Shaping a minibinder against a thiamine phosphate synthase/TenI domain

An aspartate sits on a helix of our target, offering both a charged side chain and a backbone carbonyl to an approaching binder. The target is a thiamine phosphate synthase/TenI domain-containing protein from Opitutae, possibly just one domain of it, and our binder has 63 residues. Every structure and outcome here is a computer prediction, with no laboratory measurement behind it.

Here is the target: MRVIAVSPESKYANEADVIVRLLQAGLMRYHVRKPSWTLADCAELLDAVPAEWHARISLHQHHVLAESYAVGMHYKDGMAVDHALLGGRICSRSLHRIDELETLLKQVDYAFLSPVFQSITKHAYGPSWTEADLATSLSGACAAKLYALGGITVANAARAIAYGFEGVVVHGSLWQAADPLEAFARFRKEAA

And here is the starting design: MPDPDPATPETRAALRAYLRSQRRRFRRRLRRRFGGLSGADLDALASFFVNNGANADFRKALN

That aspartate is the target's Asp47. At the outset, the binder's Tyr18 and Gln22 hydrogen-bond to it from helix 1, while Asn55, Ala56 and Arg59 meet it from helix 3. Further along, the binder's Ala7, Thr11 and Leu15 rest on target Val64, and its Arg12 forms a salt bridge with Glu67. We compare each variant with the incumbent, the best design so far.

We begin with Pro6→Val, Pro9→Asp and Asn55→Val, and the modelled interaction gets stronger. Val55 gives up the asparagine's hydrogen bond to target Asp47 but still lies against it. Val6, in the opening loop, grazes target Met79, while position 9 stays out of contact. The binder's Asp5 gains a salt bridge to Lys76, and its Arg59 loses one to Asp47. We cannot divide the credit, and all three mutations enter the incumbent.

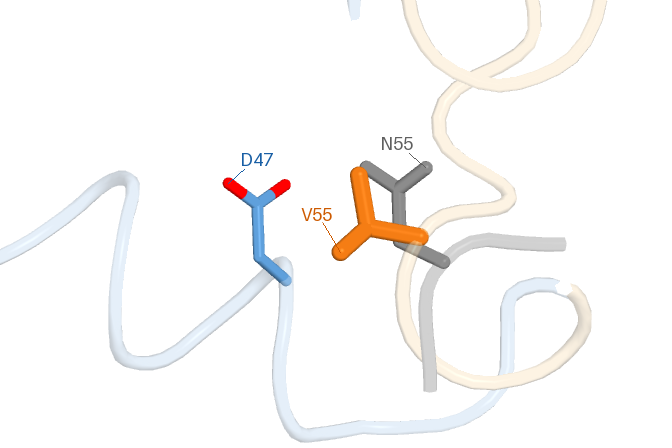
Asn55→Val beside target Asp47, with the old side chain gray, the new one orange and the target's residues blue. Only one of the repeated predictions is pictured each time, with dashes for its possible hydrogen bonds; a bond that most other predictions lack is treated as absent in the text.

Val6→Leu, Arg12→Pro and Ala56→Gly together rank far worse, and the model cannot place the binder with confidence. Proline removes the salt bridge to target Glu67 and may disturb helix 1. Glycine removes the methyl group from a residue nestled against target Ala48, Val49 and Pro50. Either could matter more than enlarging the marginal Val6.

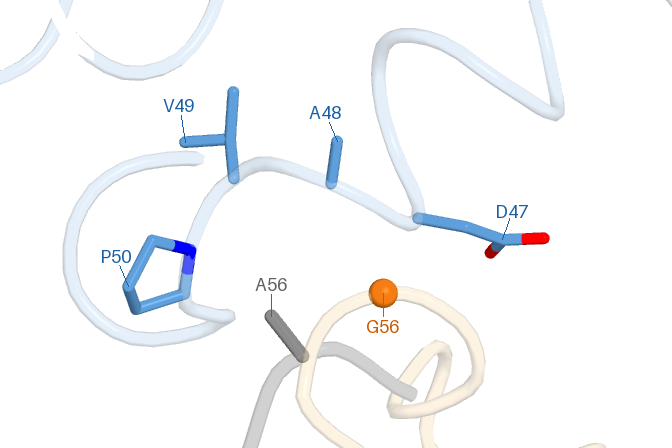
Ala56→Gly laid onto the earlier pose, with target Asp47, Ala48, Val49 and Pro50.

Ala14→Glu is predicted to be neutral. The longer side chain on helix 1 leans on target Leu39, which alanine only brushed. An added contact need not be an improvement, and we keep the incumbent.

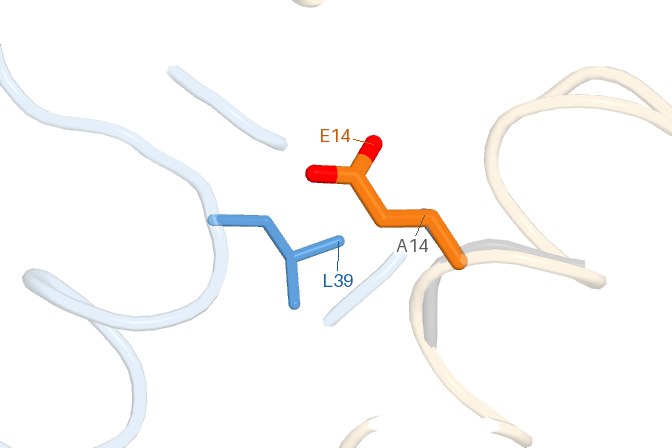
Ala14→Glu beside target Leu39.

Combining Ala14→Glu with Val55→Thr and Asp57→Glu is predicted to be tolerated, with no gain. Thr55 trades valine's packing for a hydrogen bond to the backbone of target Asp47, the binder's Gln22 loses its bond to that residue, and Glu57 only skims Pro50. These changes may cancel, and none is kept.

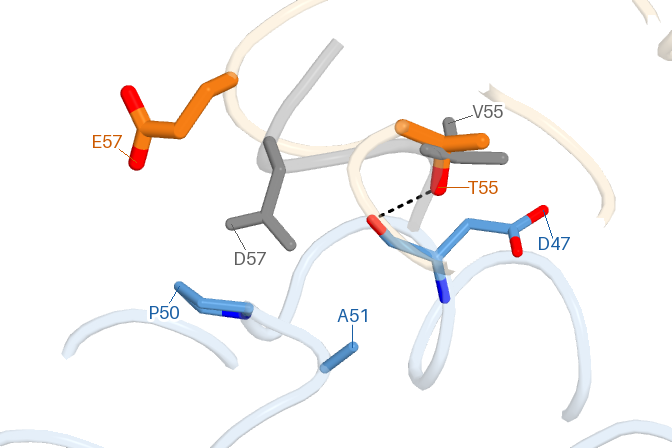
Asp57→Glu and Val55→Thr, with target Asp47, Pro50 and Ala51.

With Arg12→Lys and Gln22→Phe, the design ranks far worse and has no reliable pose. Lysine keeps the charge but lacks the broad guanidinium group of arginine, which pairs with target Glu67. Phenylalanine cannot replace glutamine's hydrogen bond to Asp47. The two effects cannot be separated here.

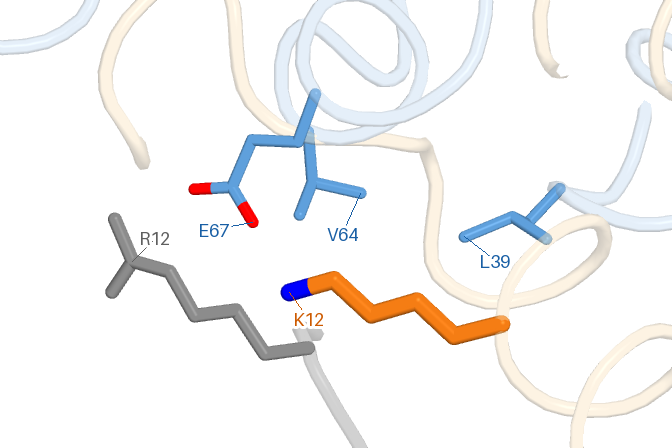
Arg12→Lys laid onto the earlier pose, with target Leu39, Val64 and Glu67.

Tyr18→Trp, on its own, is predicted to be severely damaging. No convincing complex emerges. The tyrosine lies across target Leu39, Ala40, Ala43 and Glu44 and hydrogen-bonds to Asp47. Tryptophan is bulkier and has no hydroxyl, so it probably cannot reproduce that combination of fit and reach.

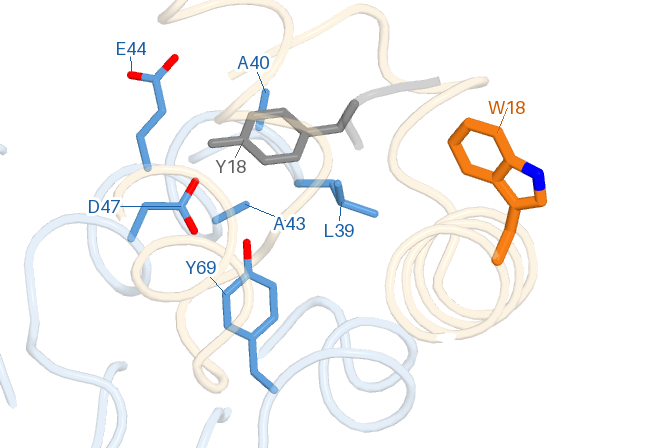
Tyr18→Trp laid onto the earlier pose, with target Leu39, Ala40, Ala43, Glu44, Asp47 and Tyr69.

Ala54→Tyr is predicted to be beneficial. Alanine on helix 3 scarcely reached target Ala51, whereas the tyrosine settles against it, plausibly covering a small exposed hydrophobic patch. Elsewhere, the binder's Asp5 exchanges its Lys76 salt bridge for a hydrogen bond to the His62 backbone, and Tyr18 slips off Leu39. This is our new incumbent.

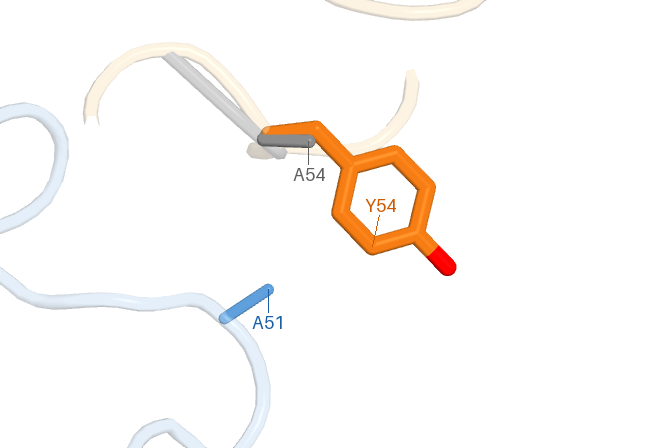
Ala54→Tyr beside target Ala51.

The set Val6→Met, Tyr18→Pro and Asp57→Tyr is predicted to be strongly deleterious, leaving the binder's position uncertain. Proline at 18 removes the ring and its bond to target Asp47, and likely strains the helix. Asp57, which in this incumbent touches Pro50 and hydrogen-bonds to the Ala51 backbone, is replaced too, so Pro18 is only the leading suspect.

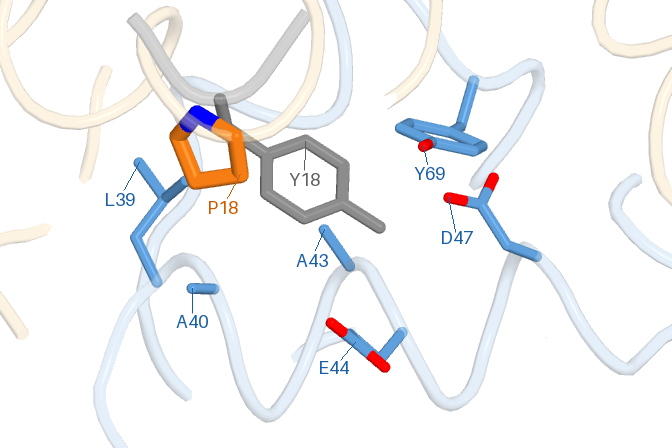
Tyr18→Pro laid onto the earlier pose, with target Leu39, Ala40, Ala43, Glu44, Asp47 and Tyr69.

Asp5→His with Asp57→Val is predicted to bind much more weakly. His5 touches target Gln61 and Met79 but loses the aspartate's hydrogen bonds to the His62 and His63 backbone. Val57 lets go of Pro50 and Ala51, and the binder's Tyr54 leaves Ala51 as well. Both ends of the interface seem to loosen, despite a new salt bridge from binder Arg59 to Glu44.

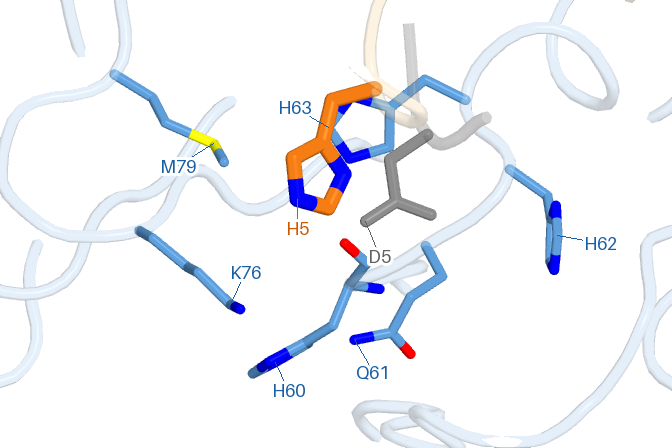
Asp5→His, with target His60, Gln61, His62, His63, Lys76 and Met79.

Asn51→Asp with Lys60→Arg is predicted to be advantageous. Arg60, on helix 3, lies against target Pro50, where lysine made no lasting contact; its flat guanidinium may suit the proline ring. Position 51, on helix 2, only brushes target Ser68 before and after. The binder's Asp5 switches back from the His62 backbone to Lys76. Neither mutation is tested alone, and both join the incumbent.

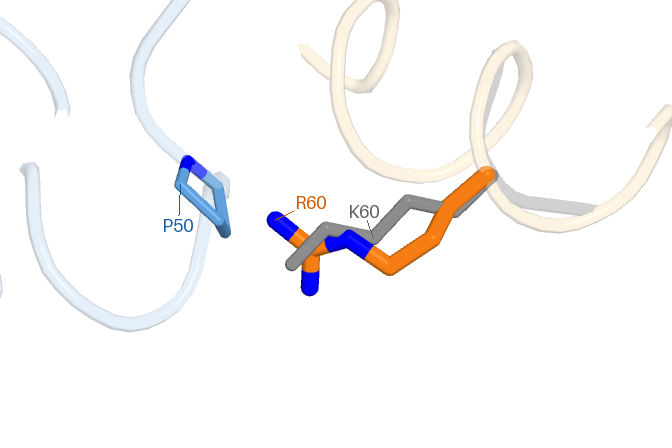
Lys60→Arg beside target Pro50.

For Ala7→Arg with Arg12→Asn, the variant ranks far worse, with no trustworthy binding geometry. Both original residues rest on target Val64. Arginine at 7 may crowd that spot, while asparagine at 12 is short and uncharged, unable to form the salt bridge to Glu67.

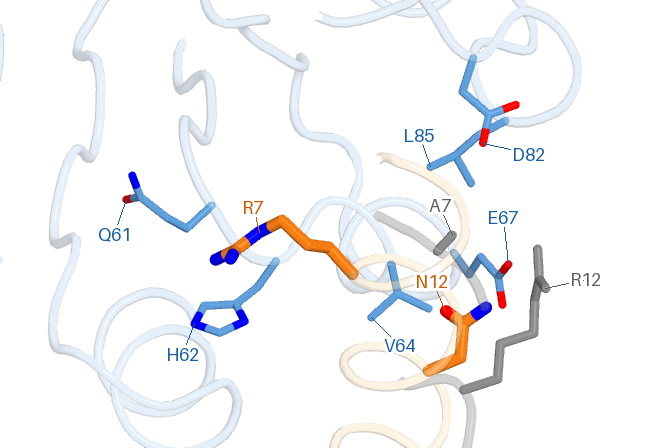
Ala7→Arg and Arg12→Asn laid onto the earlier pose, with target Gln61, His62, Val64, Glu67, Asp82 and Leu85.

Under Asp3→Glu, Asp5→Ser and Ala7→Lys, the modelled interaction gets much weaker. None of these loop residues holds the target any longer. Position 3 only grazed Met79, but Asp5 takes with it the contacts to Gln61, His63 and Lys76, and position 7 leaves Val64. Lost charge and added bulk may both help peel the loop away.

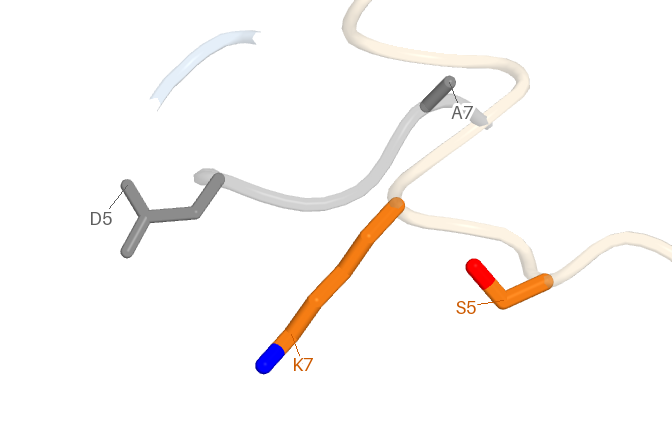
Asp5→Ser and Ala7→Lys, with the old binder laid onto the new pose and no target residue near enough to draw.

Ala7→Met alone is predicted to be highly damaging, and the model finds no dependable placement. Methionine is hydrophobic, so this suggests that the space beside target Val64 is limited by size. That reading also fits the arginine and lysine variants.

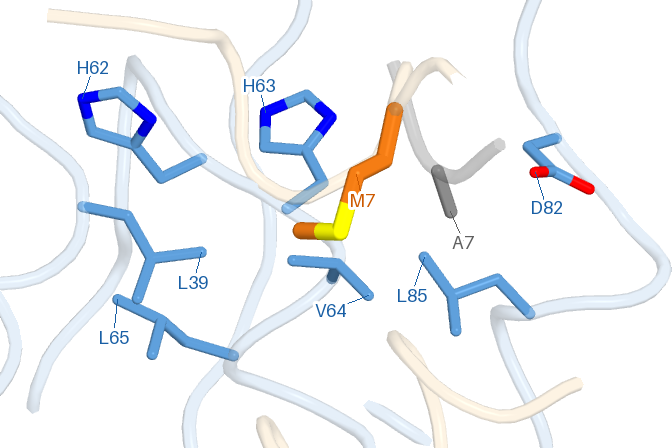
Ala7→Met laid onto the earlier pose, with target Leu39, His62, His63, Val64, Leu65, Asp82 and Leu85.

Tyr18→His with Arg25→Leu ranks worse. Histidine preserves the hydrogen bond to target Asp47 and the contact with Ala43, but gives up Leu39, Ala40 and Glu44. Leu25 loses arginine's faint touch on Glu44, and the binder's Arg60 leaves Pro50. The hydrogen bond at 18 is apparently not enough without tyrosine's coverage, although Leu25 may contribute to the decline.

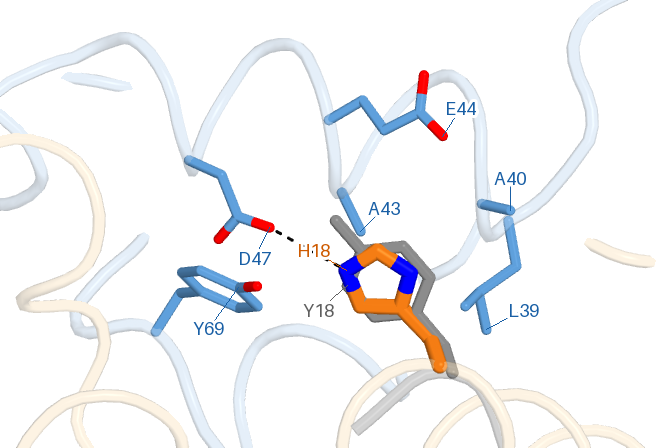
Tyr18→His, with target Leu39, Ala40, Ala43, Glu44, Asp47 and Tyr69.

Ser21→Arg leaves the modelled interaction essentially unchanged. Serine on helix 1 made no steady contact, and arginine just reaches target Ala40, probably too lightly to matter. The incumbent stays.

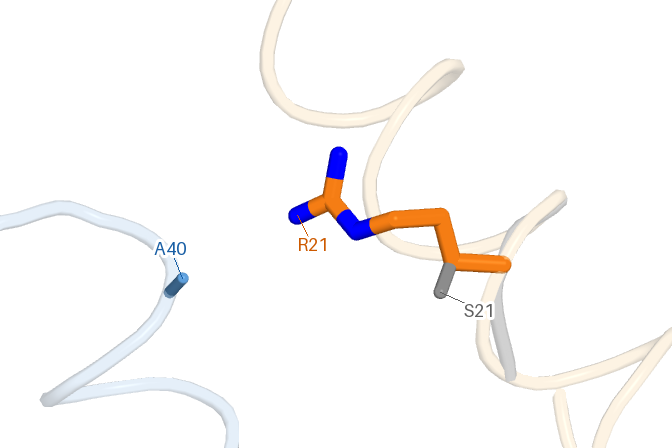
Ser21→Arg beside target Ala40.

Our best design therefore carries Pro6→Val, Pro9→Asp, Asn51→Asp, Ala54→Tyr, Asn55→Val and Lys60→Arg. It ranks far better than the start, and its interface is predicted with confidence.

Its sequence is: MPDPDVATDETRAALRAYLRSQRRRFRRRLRRRFGGLSGADLDALASFFVDNGYVADFRRALN

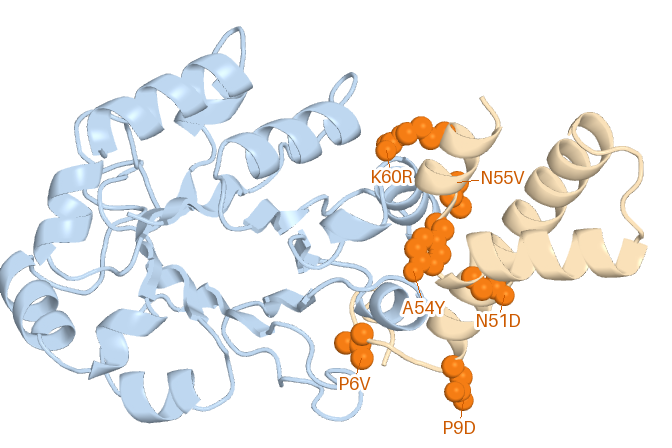
The final complex, with the target pale blue, the binder pale orange and side chains that differ from the start as orange spheres.

So what does this target want? Around its Asp47, the predictions favor tyrosine at binder position 18, covering the neighbouring helix surface while making a hydrogen bond, and a compact Ala56 whose backbone bonds to that of Asp47. Valine or threonine appears acceptable at 55. Over target Pro50 and Ala51, they favor an aromatic Tyr54 and, with less direct evidence, Arg60 and an acidic residue at 57.

Around target Val64, the predictions favor a small Ala7, accompanied by Thr11 and Leu15, which are never varied. They also favor keeping Arg12 for target Glu67 and Asp5 for the loop around His63 and for Lys76, though these are only ever changed alongside other residues. They argue against bulk at 7, against the tested replacements for Tyr18 and, tentatively, against proline at 12 or glycine at 56. Longer side chains at 14 and 21 reach the target but bring no predicted gain.